The target is a putative integron gene cassette protein from an unclassified Hyphomicrobium, possibly just one domain of it. The site of interest is a largely helical surface bordered by loops and strands, and the binder is a nanobody.

Here is the target: MTNEPRHRRTGETLSEVIAQHPNELPYDAVALMHIVPTGRVNFGLTGDALTDYVRRSVRALLEAGAVPVTHIPGNGYEFTYETKYGSTIDEITEGVVKEWLTLPDDPLVLAGEGAWFARPDPKFPKYVKLD

And the starting nanobody: QVQLQESGGGLVQAGGSLRLSCAASEHTYGFFGMGWFRQAPGKEREFVAAITWATGRTYYADSVKGRFTISRDNAKRTQYLQMSSLKPEDTAVYYCAAGDRFARIDDPESYDYWGQGTQVTVSS

Here is the predicted structure of the unmutated complex.
């Protein structure tokens, strides 16, 4: 039986929280600025455990149909496709993690420079632009 | 720890308008959104409106669509609920809420931080 850490406020296991990340996709884009603080603050994860949690979280989003996106310059609320991480789930996941590990531990930096993910949505095409 | 404080409630005649504000004590980075709920005496807390953090999409309960508008000013750490065409059935305590979990935007269980509430009373 796995002794998973539990969310400090809710008591949910780490696996349960990872499985919930895609639940936001029908409503909004999801980013490392949401994912990393949850692992670090709410679960107390550091080092390799935090990295593994981030990797698993990114994979869960991609498997649920999300794609990487980036902000349109000068507009923090509109997005277009981000292709720099590669094309496969493995390539994107590892590219996102490598980039994140080069960034300062600062939510503003994560919001501006960390990865974002969105599910293409015909109702809201404005935040996901096909190239 | 984030603290939320509502303001702008009061007494207003039917057909009137009010603007509620909800100020956060610090930046709400890592939050998925902010919302408003209301509770009339003897009733369960009910979803009113929400705005998402990343794209600013807005969601409204059917009972308020077309009459209420949610907005935010991230630089001021404040969200607003503009209420127009108010009806006596809008009378309630209005609560501001914020959530840092991946969950359903219209579900009070999705929100971890709550204000103390502000009374809105709409007279006929």
């Amino acid at each position: 039986m796995t002794n998973e850490p539990r969310h400090r406020r809710t008591g949910e296991t780490l696996s349960e929280v990872i499985a919930q990340h895609p639940n936001e996709l029908p409503y909004d884009a999801v980013a490392l600025m949401h994912i990393v603080p949850t692992g670090r603050v709410n679960f107390g994860l550091t080092g390799d455990a935090l990295t593994d949690y981030v990797r698993r979280s990114v994979r869960a989003l991609l498997e649920a149909g999300a794609v990487p996106v980036t902000h349109i310059p000068g507009n923090g609320y509109e997005f277009t496709y981000e292709t720099k991480y590669g094309s496969t789930i493995d390539e994107i996941t590892e590219g996102v993690v490598k980039e994140w590990l080069t960034l300062p531990d600062d939510p503003l930096v994560l919001a501006g420079e960390g990865a974002w993910f969105a599910r293409p949505d015909p109702k809201f095409p404005k935040y996901v632009k096909l190239d | 720890q984030v603290q939320l404080q509502e303001s702008g409630g009061g007494l207003v005649q039917a057909g009137g308008s009010l603007r509620l504000s909800c100020a956060a004590s610090e930046h709400t980075y890592g939050f998925f959104g902010m919302g408003w709920f209301r509770q009339a005496p003897g009733k369960e807390r009910e979803f009113v409106a929400a705005i998402t953090w990343a794209t600013g999409r807005t969601y409204y309960a059917d009972s308020v669509k077309g009459r209420f508008t949610i907005s935010r000013d991230n630089a001021k750490r404040t969200q607003y609920l503009q209420m127009s065409s108010l009806k006596p059935e809008d009378t309630a305590v209005y609560y501001c809420a914020a959530g840092d979990r991946f969950a359903r935007i219209d579900d009070p269980e999705s929100y971890d931080y709550w204000g103390q509430g502000t009374q809105v009373t709409v007279s006929s």

Numbering runs sequentially along each chain, not by an antibody scheme. Every structure and verdict here is a model's prediction, with nothing measured at the bench. Each design mutates the incumbent, the best nanobody so far, and is compared with it. At the outset, the model cannot place the nanobody on the target with confidence.

We begin with Gly30→Ser + Tyr59→Asn + Arg101→Trp, one mutation in each binding loop, and get a poorer predicted binder. CDR1 gains a hydroxyl, CDR2 loses a ring, and CDR3 trades charge for aromatic bulk. With no reliable pose before or after, we cannot assign blame.

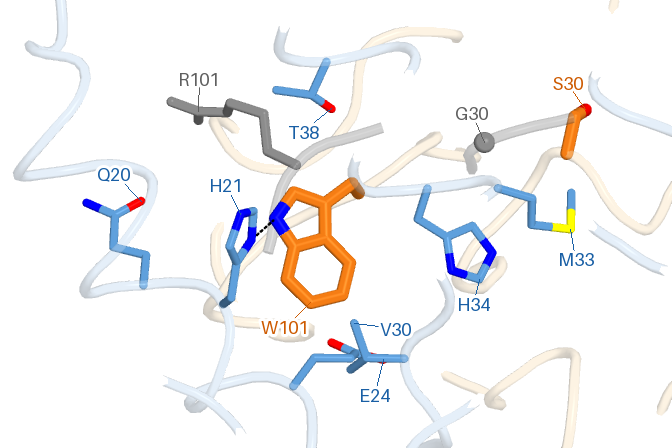
Arg101→Trp and Gly30→Ser near target Glu24, Met33 and His34, with old side chains gray, new ones orange and target residues blue. In every panel, a dashed line is a polar contact in that particular model; the text goes by what most predictions agree on, which may be fewer bonds.

With Phe32→Leu in CDR1, predicted affinity holds about level. The side chain stays hydrophobic but loses its flat ring, and the placement remains uncertain.

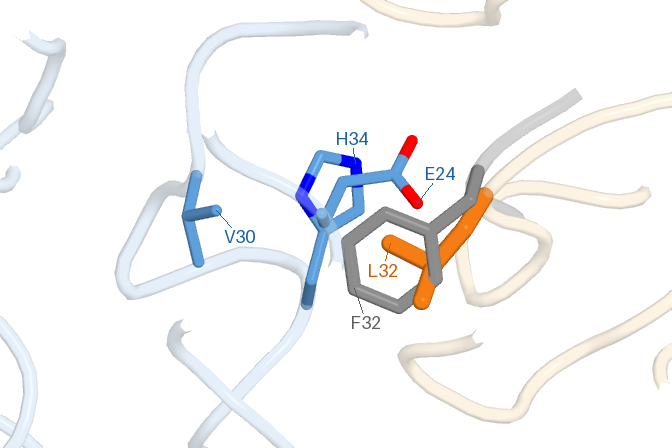
Phe32→Leu with target Glu24, Val30 and His34.

Tyr29→Lys + Thr55→Val + Tyr113→Phe is less likely to bind, by the model. It puts a charge in CDR1 and strips hydroxyls from CDR2 and CDR3. Losing hydrogen-bonding groups could matter, but there are no trustworthy contacts to test that idea against.

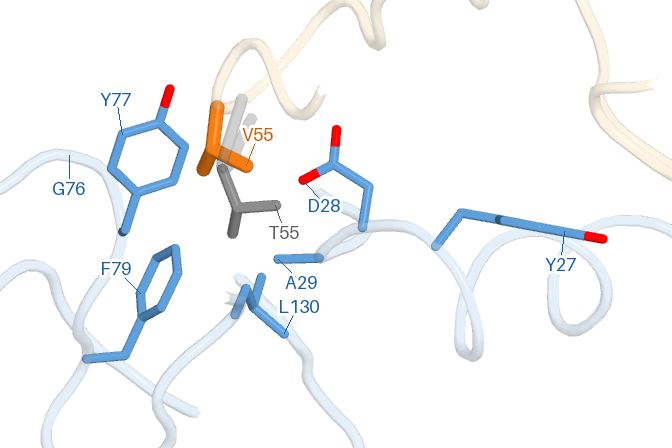
Thr55→Val with target Tyr27, Asp28, Tyr77 and Phe79.

Arg101→Gly leaves predicted affinity essentially unchanged. Removing this long, charged CDR3 side chain neither settles the pose nor costs anything evident, which suggests the arginine contributes little at this stage.

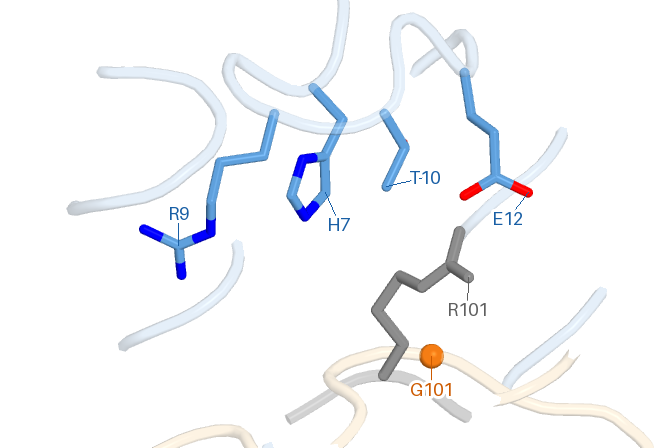
Arg101→Gly with target His7, Arg9, Thr10 and Glu12.

Gly30→His is neither a better nor a poorer predicted binder. A polar ring replaces the flexible glycine in CDR1, yet no dependable docking emerges.

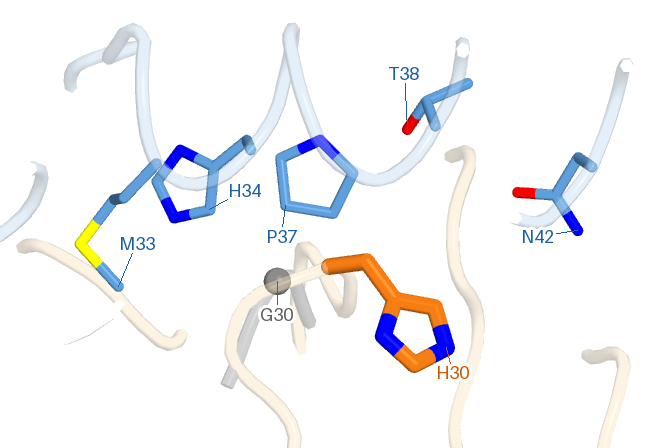
Gly30→His with target Met33, His34, Pro37 and Thr38.

For Thr52→His + Asp100→Tyr + Phe102→Gln, predicted affinity decreases. Small polar residues in CDR2 and CDR3 become rings, while a CDR3 ring becomes an amide. The pose is still unresolved, so contacts offer no explanation.

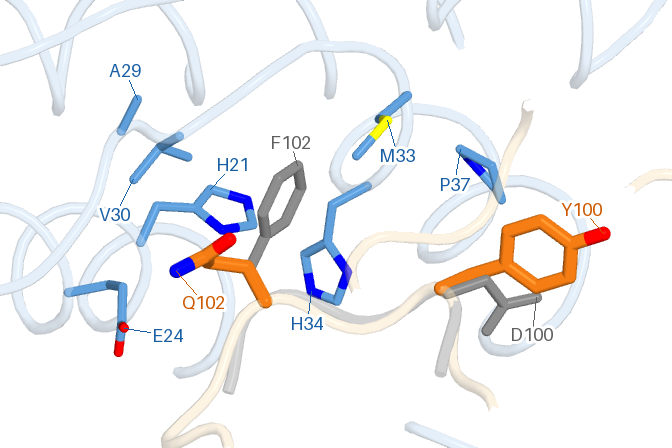
Phe102→Gln and Asp100→Tyr near target His21, Glu24 and His34, with the old binder laid onto the new pose.

Phe32→Tyr is about as likely to bind as the incumbent, by the model. So at this CDR1 position, neither adding a hydroxyl nor swapping the ring for leucine anchors the nanobody.

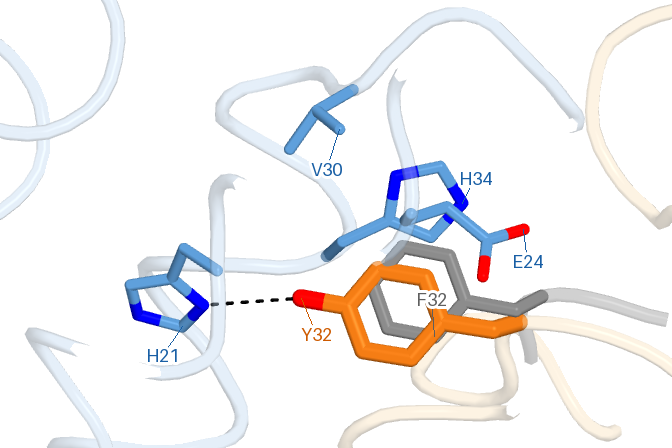
Phe32→Tyr with target His21, Glu24, Val30 and His34.

Phe102→Trp makes no real difference to predicted affinity. The bigger ring offers more surface in CDR3, but the model finds no convincing place for it.

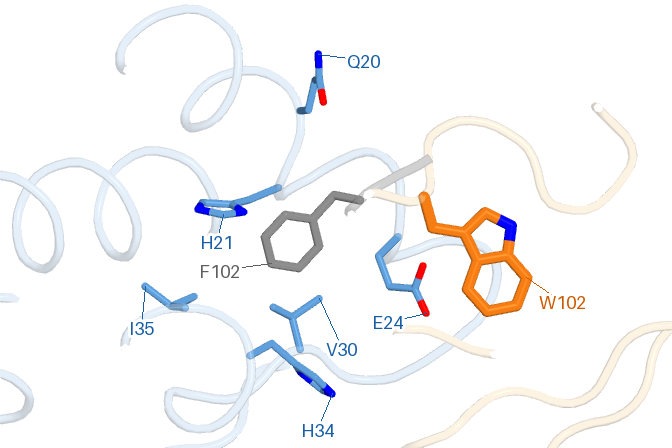
Phe102→Trp with target Gln20, His21, Glu24 and His34.

Tyr29→Phe + Thr55→Asn + Ala103→Val comes out as a comparable predicted binder. These are mild changes across the three loops, and the docking stays uncertain. Their effects may be small, or may cancel.

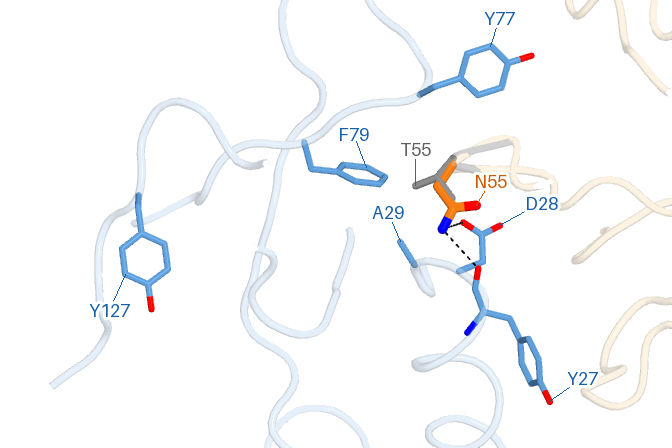
Thr55→Asn with target Tyr27, Asp28, Tyr77 and Phe79.

With Ile105→Thr, predicted affinity stays roughly where it was. This CDR3 side chain remains branched but becomes smaller and more polar, again without a credible pose.

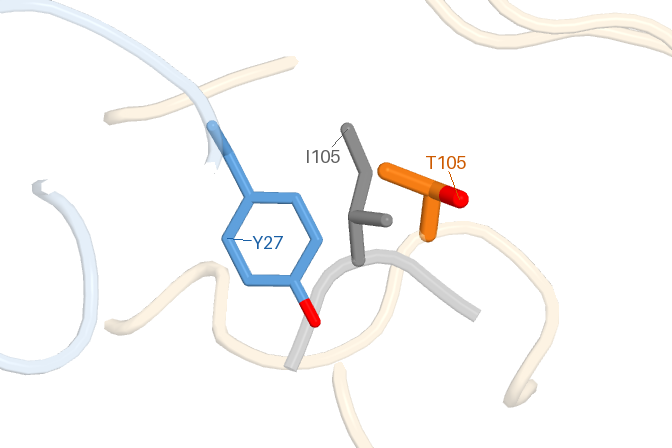
Ile105→Thr with target Tyr27.

Arg101→Thr is no more or less likely to bind, by the model. Like glycine, threonine removes the charge without defining an interface. We still have the starting nanobody as our incumbent.

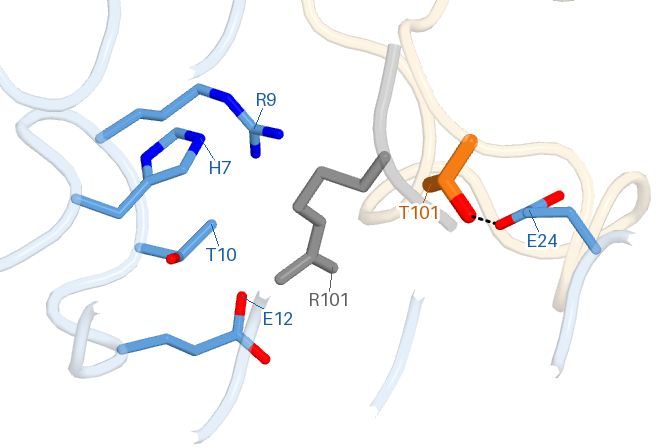
Arg101→Thr with target Arg9, Glu12 and Glu24.

Now take Tyr113→Trp, at the end of CDR3: predicted affinity increases. A pose emerges in which the neighboring binder residue, Asp112, forms a salt bridge with target Arg9. The tryptophan itself makes no consistent contact with the target, so its contacts do not explain the gain. Perhaps the larger ring helps position the loop. This design becomes the incumbent.

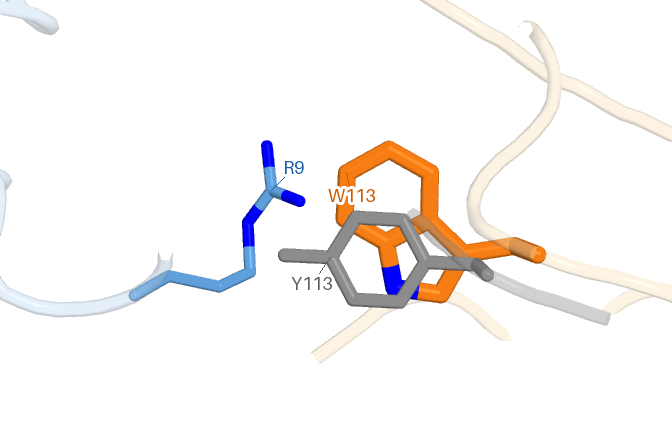
Tyr113→Trp with target Arg9.

On that background, Gly56→Thr + Arg57→Tyr + Asp112→Tyr is a poorer predicted binder. In the incumbent's CDR2, Gly56 has no lasting target contact, and Arg57 only grazes target Pro26, Tyr27 and Phe124. In CDR3, Asp112 lies against target Arg9 and pairs with its charge. After the mutations, the pose dissolves into uncertainty.

Tyrosine cannot make that salt bridge, which is one plausible cause, though replacing a flexible glycine could also strain CDR2. We cannot separate these effects, and all three mutations are dropped.

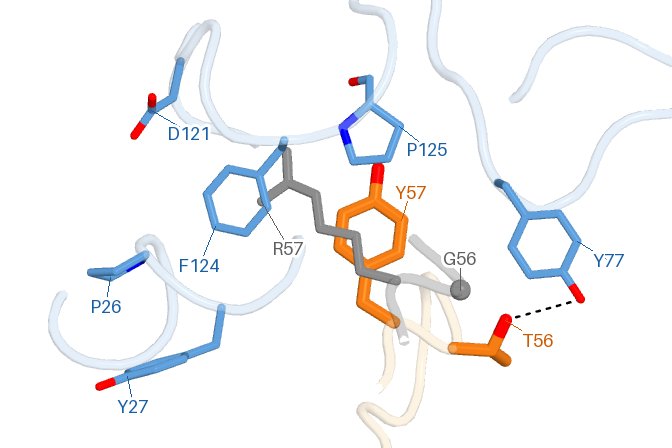
Arg57→Tyr and Gly56→Thr with target Pro26, Tyr27, Tyr77 and Phe124.

Gly30→Phe, added to the Trp113 incumbent, is more likely to bind, by the model. The glycine only brushes target Met33 and His34. Phenylalanine keeps those light contacts and also reaches target Pro37, so a hydrophobic ring may be starting to cover this helical surface. Histidine made no difference here, but it was tried without Trp113, so we cannot put the contrast down to chemistry alone. Phe30 is carried forward.

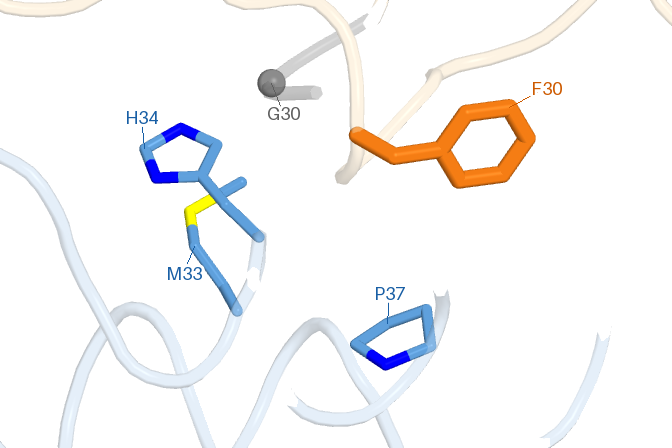
Gly30→Phe near target Met33, His34 and Pro37, with the old binder laid onto the new pose.

With Gly33→Ala + Trp53→Tyr + Arg101→Asn, predicted affinity increases greatly. In CDR1, binder position 33 makes no stable target contact as either glycine or alanine. In CDR2, Trp53 merely skimmed target Asp28, whereas Tyr53 rests against target Met33, a flexible, nonpolar partner for a ring. In CDR3, Arg101 made a salt bridge to target Glu12 and a hydrogen bond to Gln20. The shorter Asn101 instead nestles against target Val17 and Gln20 and hydrogen-bonds to Glu24.

Other contacts shift too. Binder Phe30 now packs against target Thr38 and Val41, and its backbone hydrogen-bonds to His34. Binder Asp112 loses its earlier packing and salt bridge with target Arg9, so that charge pair is evidently dispensable in this arrangement.

The nanobody seems to have reseated itself, but no single mutation can take the credit. Shortening position 101 to glycine or threonine did nothing in the starting nanobody, so the gain may need the amide, the accompanying mutations, or both. All three are kept.

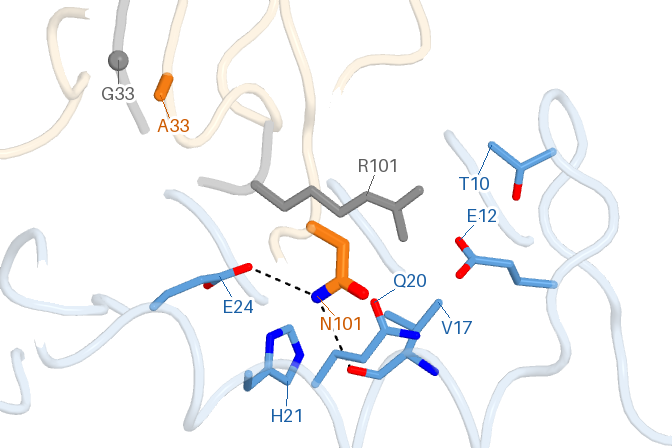
Arg101→Asn and Gly33→Ala with target Glu12, Val17, Gln20 and Glu24.

That design is the best overall, carrying Gly30→Phe + Gly33→Ala + Trp53→Tyr + Arg101→Asn + Tyr113→Trp. It is a far better predicted binder than the start, and the model is confident in its interface.

Its sequence is: QVQLQESGGGLVQAGGSLRLSCAASEHTYFFFAMGWFRQAPGKEREFVAAITYATGRTYYADSVKGRFTISRDNAKRTQYLQMSSLKPEDTAVYYCAAGDNFARIDDPESYDWWGQGTQVTVSS

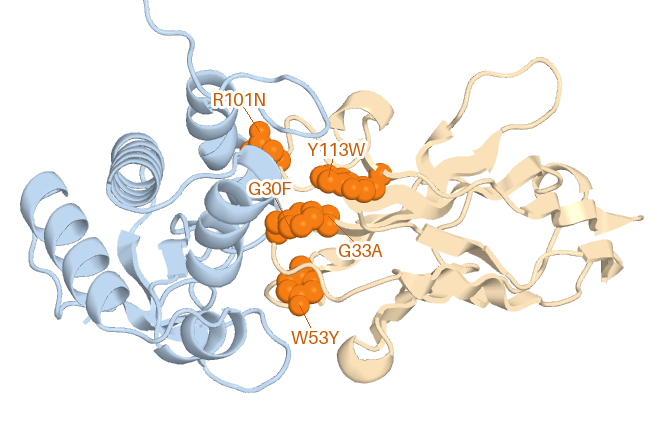
The whole final complex, with the target pale blue, the binder pale orange and side chains that differ from the start as orange spheres.

So what does this target want? The predictions favor aromatic side chains on its exposed nonpolar patches. Binder Phe30 covers target Pro37, Thr38, Val41 and Asn42, Tyr53 covers Met33, and Tyr29 covers Pro107 and Leu108. Binder Trp113 ends up against target His7 and Arg9.

They also favor compact polar residues at the hydrogen-bonding sites. Binder Thr52 and Thr55 bond to target Asp28, Asp100 to His7 and Asn42, and Asn101 to Glu24. Between these patches, binder Phe32, Tyr59 and Ile105 gather around target Tyr27. Many of these roles are read from the final model and were never tested singly.

As for what to avoid, the predictions lean against bulky rings at binder positions 52 and 100, and against stripping the hydroxyl from Thr55 or the ring from Tyr59. Each warning is tentative, because those mutations came in groups. Nor do the predictions favor guarding every salt bridge: the best design gives up the earlier ones while gaining closer packing and new hydrogen bonds.